# Designing a minibinder against FlgN

The target was the flagellar protein FlgN from Betaproteobacteria.

Target sequence: MSTAVSIEKESRAVNRLAEILEQEQSYLISAEMDQMQTLLDEKSRLLQDLSRSSQERYQWLSKAGYAANETGMSDWLKQQSKDALQSAWLTMQQTLVKIKELNRINGMLIHKHFTRNQQLLNTLQGQSEIDHFYGPNGQATSKVRMRSAIIG

Starting binder sequence: MEREEARRLARESIEAAREALEQGPNKPTAIIIILLVDWLKENIDDFTPEEKDELIDFREEAKKQLN

Structure prediction before any mutation:
């Protein structure tokens, strides 16, 4: 696979990840949990693909005699004398900055949903089981399960 | 969020999520767990390889709840 084709493939995956993270954020804000299920496998696969692609990119930079870092990538791009390739790389880097911010915001939203969901489940289970199990006969049943506690 | 606090939150979240899955199938909870695990794996750099493997196994356990 040529290095130019590899960069274009990586850029498409980065763009798709940005789209996925924007959709994820929208679903988290609107609490559309079933819709989020449709994103799970593609997001996980894209993250794996991007990790592999970046490792492969630094490996071929090193084999080509360039530093296996961003400086080496910049130097390699200058030697290619291909404006479209340089522009695609710059755009990809800008999109990665956007992805980092989206991921930070989405992480906060995910934790908020998890915390709220745990609190709701503990309240409903504790309240409901107490009312049901002691009402008619005052008898506890074998299904009395106290709340799941998060102990910090 | 500070890195040390995020790591502590991650451990607490994993333990709470494991307990939630043991209480029985719950699709919305499983979705949230998968989102949380995937985010932790990509945003907390200092998990040991053993901890990362545990997260992967836990993710697969939660994924079973989606079918």
């Amino acid at each position: 696979m040529s290095t130019a084709v590899s960069i274009e493939k990586e850029s498409r995956a980065v763009n798709r990840l940005a789209e996925i993270l924007e959709q994820e954020q929208s679903y988290l804000i609107s609490a559309e949990m079933d819709q989020m299920q449709t994103l799970l496998d593609e997001k996980s696969r894209l993250l794996q693909d991007l990790s592999r692609s970046s490792q492969e990119r630094y490996q071929w930079l090193s084999k080509a005699g360039y530093a296996a870092n961003e400086t080496g990538m910049s130097d390699w791009l200058k030697q290619q004398s291909k404006d479209a390739l340089q522009s695609a790389w710059l755009t990809m880097q800008q999109t990665l900055v956007k992805i980092k911010e989206l991921n930070r915001i989405n992480g906060m939203l995910i934790h908020k949903h998890f915390t709220r969901n745990q609190q709701l489940l503990n309240t409903l289970q504790g309240q409901s089981e107490i009312d049901h199990f002691y009402g008619p006969n005052g008898q506890a049943t074998s299904k009395v399960r106290m709340r799941s506690a998060i102990i910090g | 969020m500070e890195r040390e606090e995020a790591r502590r939150l991650a451990r607490e979240s994993i333990e709470a999520a494991r307990e939630a899955l043991e209480q029985g199938p719950n699709k919305p909870t499983a979705i949230i767990i998968i989102l949380l695990v995937d985010w932790l794996k990509e945003n907390i750099d200092d998990f040991t390889p053993e901890e990362k493997d545990e997260l992967i196994d836990f993710r697969e356990e939660a994924k079973k709840q989606l079918n």

All structures and outcomes here came from computed predictions, and none was measured.

## Design 1

The binder's alanine 16 was changed to glycine and isoleucine 34 to valine. Ala16 had rested against target Phe114, and Ile34 against target Leu40. The binder was now predicted to bind more readily, and both replacements were kept.

Gly16 only grazed target Phe114 and Gln118, Val34 still met Leu40, and the backbone of binder Leu66 gained a hydrogen bond to target Gln37. Smaller side chains may have let the helices settle together, though neither replacement was tested alone.

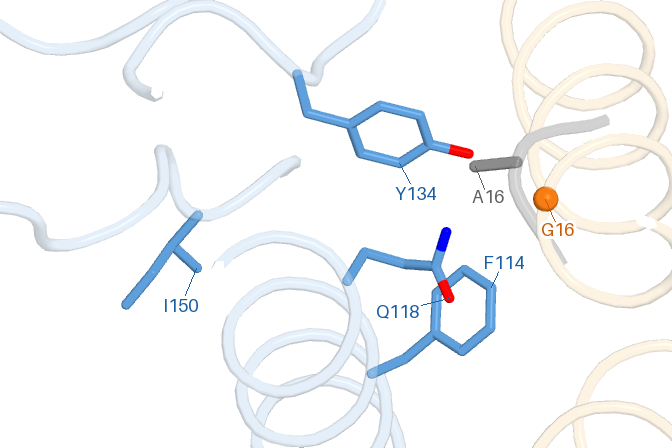
Alanine 16 to glycine (old side chain gray, new residue orange), near target Phe114 and Gln118 (blue). These views use one predicted model apiece and draw its polar contacts as dashes; the text goes by what most predictions agree on, which may be fewer bonds.

## Design 2

Leucine 9 became valine, glutamine 23 phenylalanine and lysine 27 serine. Leu9 had no stable contact, while Gln23 and Lys27 had hydrogen-bonded to target Gln125 and Gln37, respectively. The predicted outcome was a large loss of affinity.

The binder could not be placed reliably. Losing two polar contacts may have contributed, since phenylalanine cannot replace an amide's hydrogen bond and serine lacks lysine's reach.

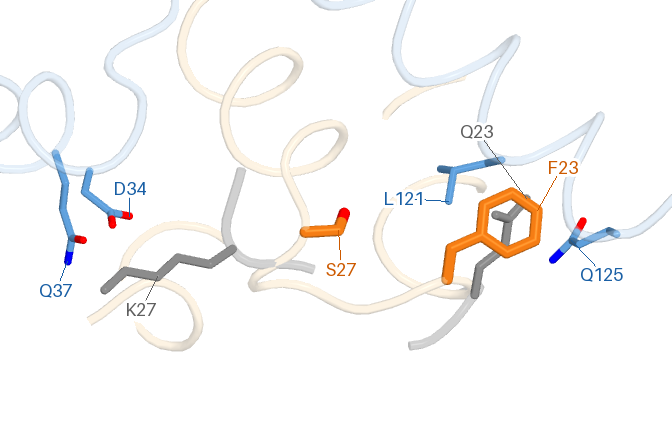
Glutamine 23 to phenylalanine and lysine 27 to serine, laid onto the earlier pose near target Gln125 and Gln37.

## Design 3

Valine 34 and leucine 35 were both changed to phenylalanine. Both had touched target Leu40, and Leu35 had also met target Glu24, Met36 and Ile110. In silico, affinity declined sharply relative to the best design so far.

No dependable arrangement of the complex emerged. Two neighbouring rings were probably too bulky for this largely hydrophobic patch.

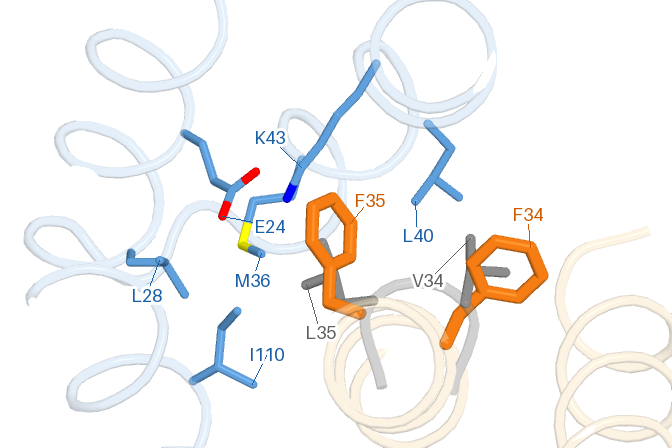
Valine 34 and leucine 35 to phenylalanine, with target Met36, Leu40 and Ile110.

## Design 4

This design changed glutamate 12 to glutamine, tryptophan 39 to histidine and leucine 66 to tryptophan. Glu12 had no lasting contact. Trp39 had hydrogen-bonded to the target's Asn103 backbone and lain against its Gly107 and His111, while Leu66 had engaged target Gln37. The binder was expected to bind less readily.

His39 touched Asn103 and Gly107 without the hydrogen bond, and binder Ile32 lost target Met33. Trp66 bonded to Gln37 and reached target Leu40, which apparently did not compensate.

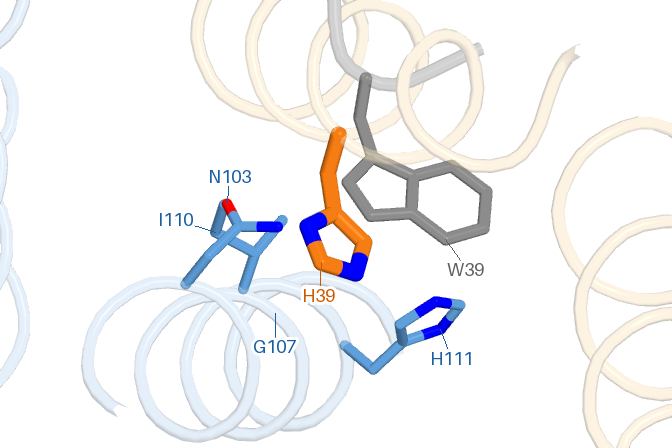
Tryptophan 39 to histidine, with target Asn103, Gly107 and His111.

## Design 5

Lysine 27 and asparagine 43 were changed to tyrosine, and leucine 66 to glutamine. Lys27 and the Leu66 backbone had hydrogen-bonded to target Gln37, and Asn43 to target Asn103. The prediction was a steep loss of affinity.

The binder's placement became uncertain, perhaps because contacts at both Gln37 and Asn103 were disturbed at once.

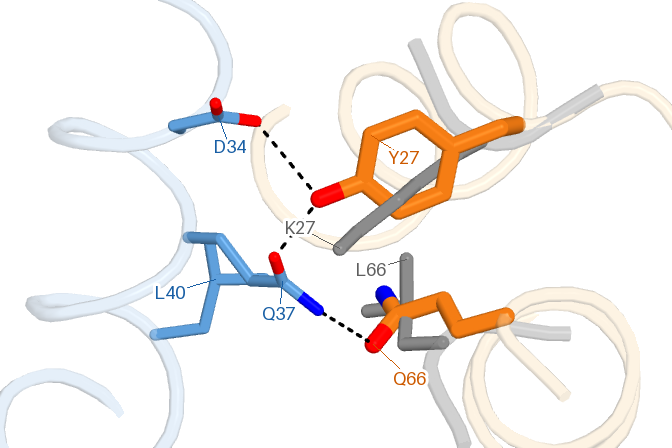
Leucine 66 to glutamine and lysine 27 to tyrosine, with target Asp34, Gln37 and Leu40.

## Design 6

Serine 13 and proline 28 were changed to tyrosine, and leucine 35 to lysine. Ser13 had brushed target His111 and Phe114, Pro28 had rested on target Met33, and Leu35 had sat among target Glu24, Met36, Leu40 and Ile110. Computed affinity fell far below that of the best design so far.

There was no trustworthy pose to inspect. Burying lysine's charge among mostly hydrophobic residues was a plausible cost, although either tyrosine could also have interfered.

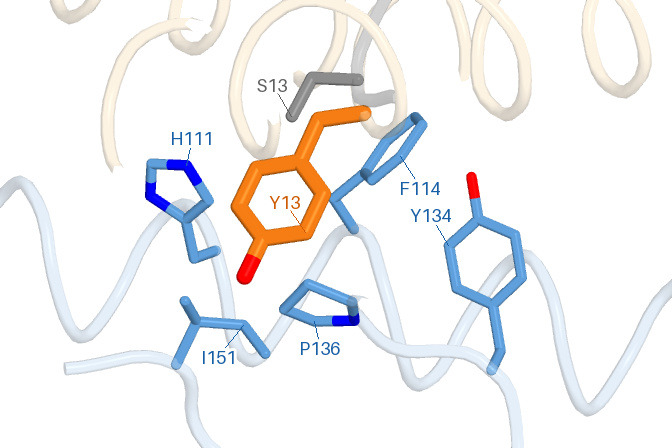
Serine 13 to tyrosine, laid onto the earlier pose near target His111 and Phe114.

## Design 7

The only replacement was serine 13 to aspartate. Ser13 had made just glancing contact with target His111 and Phe114. The binder was now predicted to bind much more readily, and Asp13 was carried forward.

In a shifted pose, Asp13 hydrogen-bonded to His111, packed against Phe114 and formed a salt bridge with target Arg147. Its short carboxylate seemed well suited to polar partners that serine had not engaged.

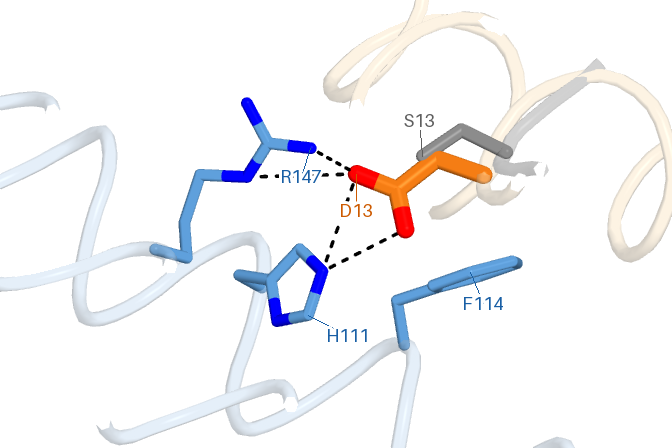
Serine 13 to aspartate, with target His111, Phe114 and Arg147.

## Design 8

Glutamine 23 and leucine 36 were changed to tyrosine, and tryptophan 39 to histidine. Gln23 had skimmed target Leu121 and Gln125, and Leu36 had covered target Ile110 and Phe114. Trp39 had bonded to the target's Asn103 backbone and touched its Gly107, Ile110 and Ile151. The predicted outcome was a large drop in affinity.

The binder moved. Both tyrosines found contacts, but His39 again lacked the hydrogen bond and reached neither isoleucine, suggesting that its smaller ring could not stand in for an indole.

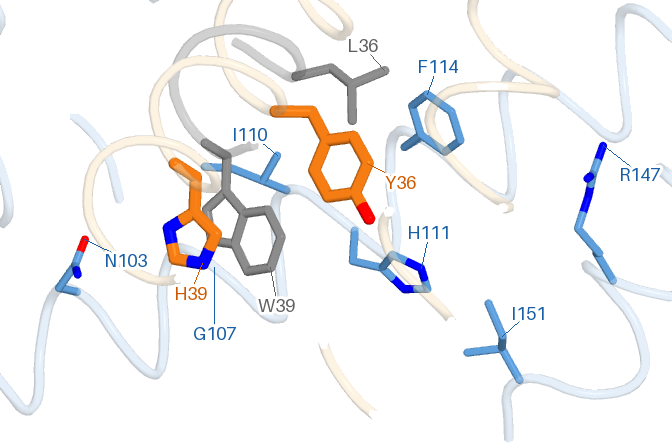
Tryptophan 39 to histidine and leucine 36 to tyrosine, with target Asn103, Ile110 and Phe114.

## Design 9

Lysine 27 was changed to tyrosine and arginine 59 to proline. Both had touched the target lightly, Lys27 at Gln37 and Arg59 at Leu40 and Ser44. In silico, affinity declined steeply against the best design so far.

The pose was unreliable. Proline, which lacks a backbone amide hydrogen, may have disrupted the binder's third helix. Tyr27, also present in design 5, remained another suspect.

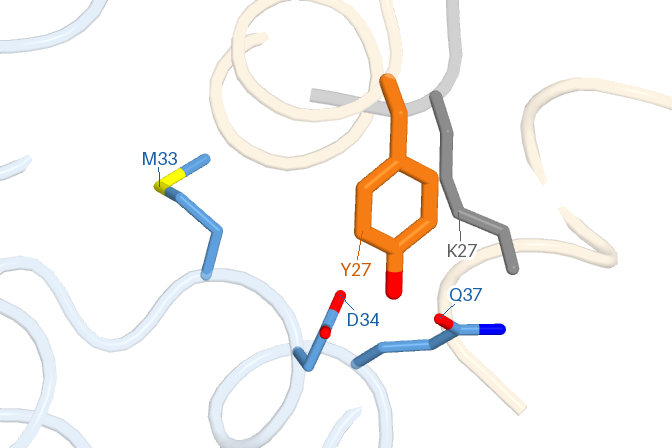
Lysine 27 to tyrosine, laid onto the earlier pose near target Met33, Asp34 and Gln37.

## Design 10

Alanine 10, which had no persistent target contact, was changed to glutamate. The binder was predicted to bind less readily.

Glu10 found no steady partner either, while the backbone of binder Gly16 gained a hydrogen bond to target Gln118. These contacts did not explain the decline.

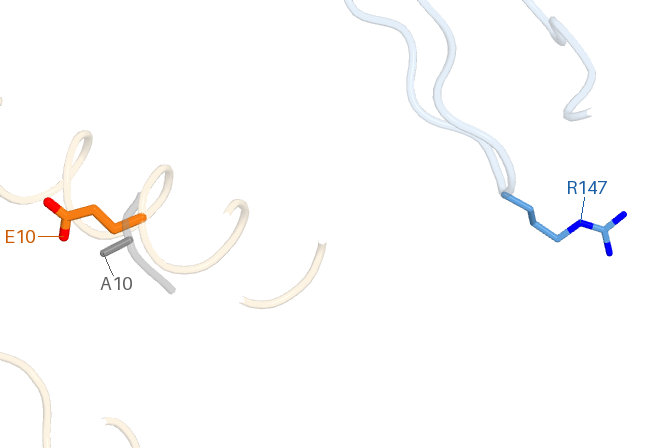
Alanine 10 to glutamate, with target Arg147.

## Design 11

The replacements were isoleucine 32 to methionine, leucine 35 to histidine and leucine 66 to glycine. Ile32 had lain against target Met33, His113, Phe114 and Asn117, Leu35 against target Met36, Leu40 and Ile110, and Leu66 against target Gln37. A large loss of affinity was predicted.

Met32 made broad contact and His35 bonded to the Met36 backbone, but Gly66 let go of the target. The pose shifted, and binder Thr29 lost its hydrogen bond to target Asn117, as did binder Lys63 its salt bridge with target Asp41. The new contacts apparently came at the expense of more useful ones.

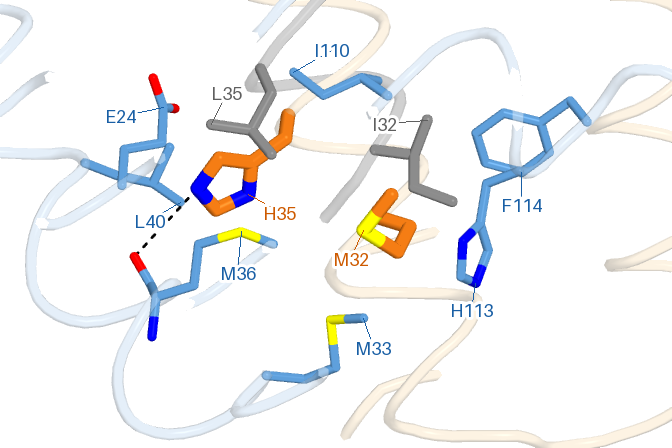
Isoleucine 32 to methionine and leucine 35 to histidine, with target Met33, Met36, Leu40 and Ile110.

## Design 12

Alanine 20 was changed to lysine, and leucine 40 and arginine 59 to glutamate. Their contacts had been faint: Ala20 with target Leu121, binder Leu40 with target Arg147, and Arg59 with target Leu40 and Ser44. Modelled affinity was far below that of the best design so far.

Lys20 bonded to the backbone of target Asn117, and Glu40 paired with Arg147. However, binder Thr29 and Ile32 lost Asn117, and binder Lys63 lost target Asp41. The long lysine may have crowded the existing contacts around Asn117.

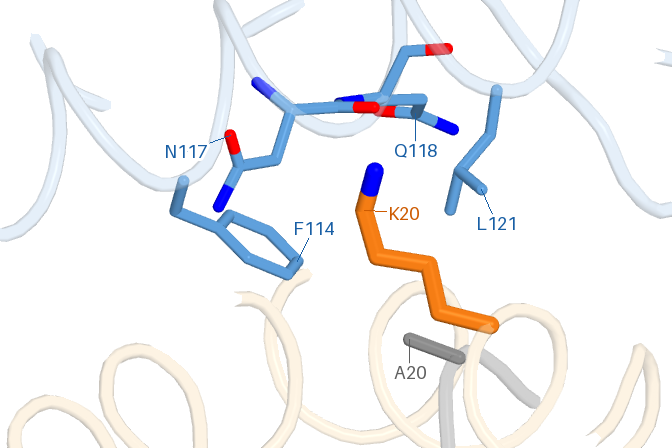
Alanine 20 to lysine, with target Phe114, Asn117, Gln118 and Leu121.

## Design 13

This design changed leucine 36 to valine, tryptophan 39 to serine and glutamate 42 to leucine. Leu36 had met target Ile110 and Phe114, Trp39 target Asn103, Gly107, Ile110 and Ile151, and Glu42 target Leu47. The binder was expected to bind much less readily.

In an altered pose, Leu42 retained Leu47, but Val36 scarcely reached Ile110, and Ser39 bonded to Asn103 without replacing the ring's packing. Binder Ile32 and Leu35 also lost contacts. New salt bridges elsewhere seemingly could not offset the missing hydrophobic surface.

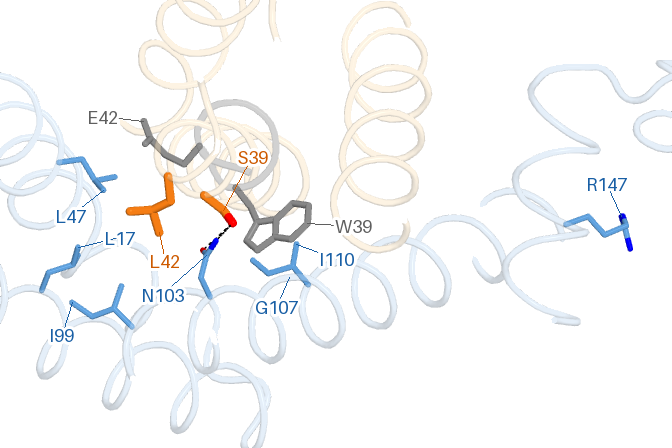
Tryptophan 39 to serine and glutamate 42 to leucine, with target Leu47, Asn103 and Gly107.

## Design 14

Lysine 27 was changed to glutamine and tryptophan 39 to tyrosine. Lys27 had grazed target Gln37, while Trp39 had bonded to the target's Asn103 backbone and covered its Gly107, Ile110 and Ile151. The predicted outcome was a loss of affinity.

Gln27 hydrogen-bonded to Gln37. Tyr39, like histidine, touched Asn103 and Gly107 but missed the backbone bond and both isoleucines, so an aromatic ring alone was probably insufficient.

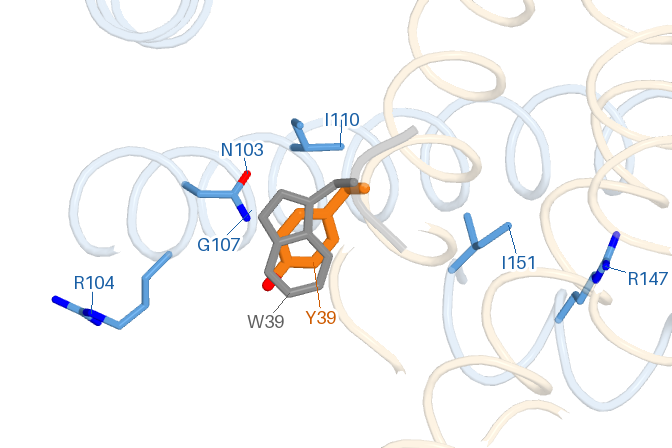
Tryptophan 39 to tyrosine, with target Asn103, Gly107, Ile110 and Ile151.

## Design 15

The binder's leucine 40, which had just reached target Arg147, was changed to methionine. In silico, affinity was on par with the best design so far, and leucine was retained.

Met40 made no stable contact. Exchanging similar hydrophobic residues at the margin of the interface likely mattered little.

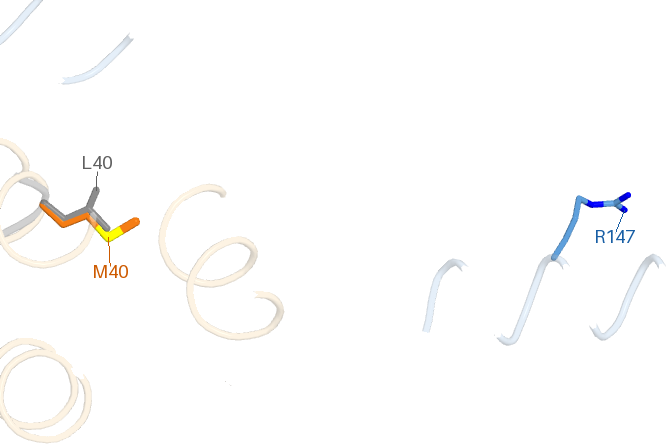
Leucine 40 to methionine, with target Arg147.

## Design 16

The replacements were leucine 9 to glutamate, leucine 36 to valine and leucine 66 to phenylalanine. Leu9 had brushed target Arg147, Leu36 had met target Ile110 and Phe114, and Leu66 had held target Gln37 through packing and its own backbone hydrogen bond. The binder was predicted to bind less readily.

Glu9 touched Arg147 without forming a salt bridge, and Val36 kept both partners. Phe66 added target Leu40 but lost the hydrogen bond. That loss, or valine's smaller surface, may have been responsible.

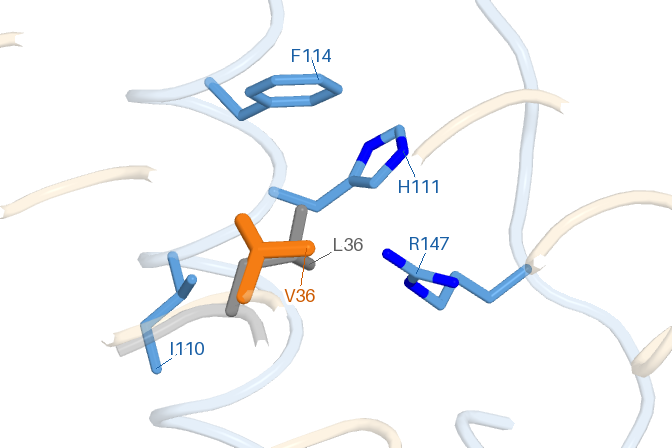
Leucine 36 to valine, with target Ile110 and Phe114.

## Design 17

Methionine 1 was changed to serine, leucine 21 to isoleucine and glutamate 42 to asparagine. Only Glu42 had made steady contact, with target Leu47. The predicted outcome was a gain of affinity, and all three replacements were kept.

The pose shifted, Asn42 only skimmed Leu47, and Ser1 and Ile21 had no regular partners. The contacts offered no clear explanation, and no single replacement could be credited.

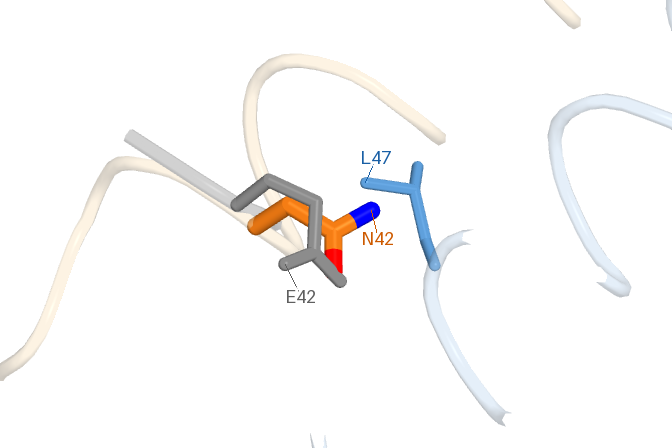
Glutamate 42 to asparagine, with target Leu47.

## Design 18

Aspartate 13 was changed to serine and threonine 29 to alanine. Asp13 had hydrogen-bonded to target His111 and touched target Phe114, while Thr29 had bonded to target Asn117. Computed affinity declined sharply relative to the best design so far.

Both hydrogen bonds disappeared, the binder moved, and its Ile32 also lost Asn117. This agreed with design 7 on the value of Asp13, although the loss of Thr29 may have contributed.

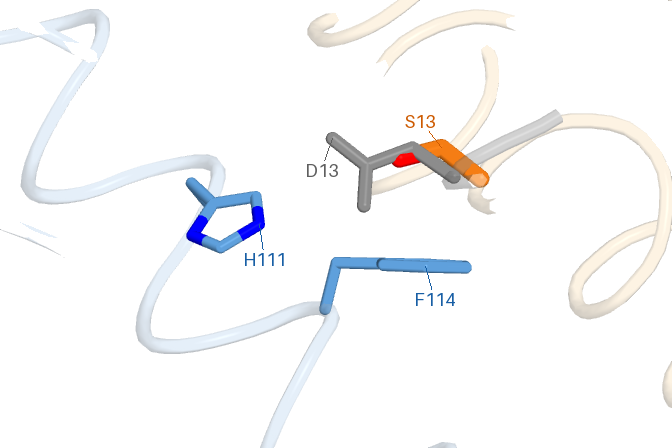
Aspartate 13 to serine, with the old binder laid onto the new pose near target His111 and Phe114.

## What the target wants from a binder

Design 17 was the best overall, with a confidently modelled interface and far better predicted binding than the start. It carried Gly16 and Val34 from design 1, Asp13 from design 7, and its own Ser1, Ile21 and Asn42.

Final sequence: SEREEARRLAREDIEGAREAIEQGPNKPTAIIIVLLVDWLKNNIDDFTPEEKDELIDFREEAKKQLN

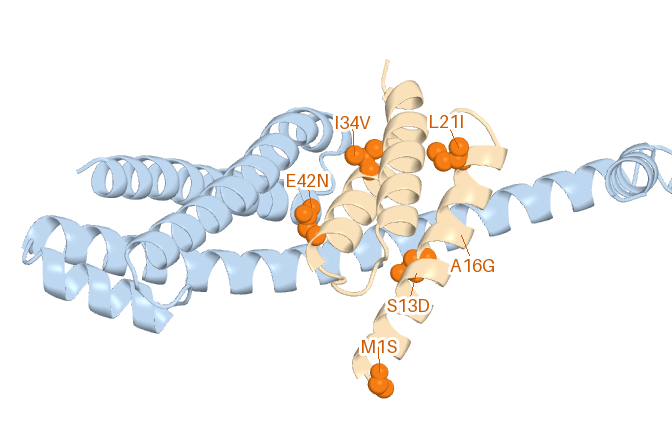
The final complex, with the target pale blue, the binder pale orange and side chains that differ from the start as orange spheres.

The predictions favored an aliphatic face on the binder's second helix. Ile31, Ile32, Val34, Leu35 and Leu36 together covered target Met33, Met36, Leu40, Ile110 and Phe114. They also favored tryptophan at binder position 39, the only residue tried there that bonded to the target's Asn103 backbone, although it was never replaced alone.

Around this core they favored well-placed polar groups. The clearest was binder Asp13 facing target His111, the only single replacement that improved predicted binding. Binder Thr29 bonded to target Asn117, Asn43 to target Asn103, and Lys27 and the Leu66 backbone to target Gln37, while Lys63 paired with target Asp41.

The predictions disfavored glutamate at binder position 10. From combined replacements, and so less certainly, they also disfavored rings or charge at 35, smaller residues at 36 and 39, tyrosine at 27, proline within the third helix, and new contacts that displaced the established ones at target Asn117 and Asp41.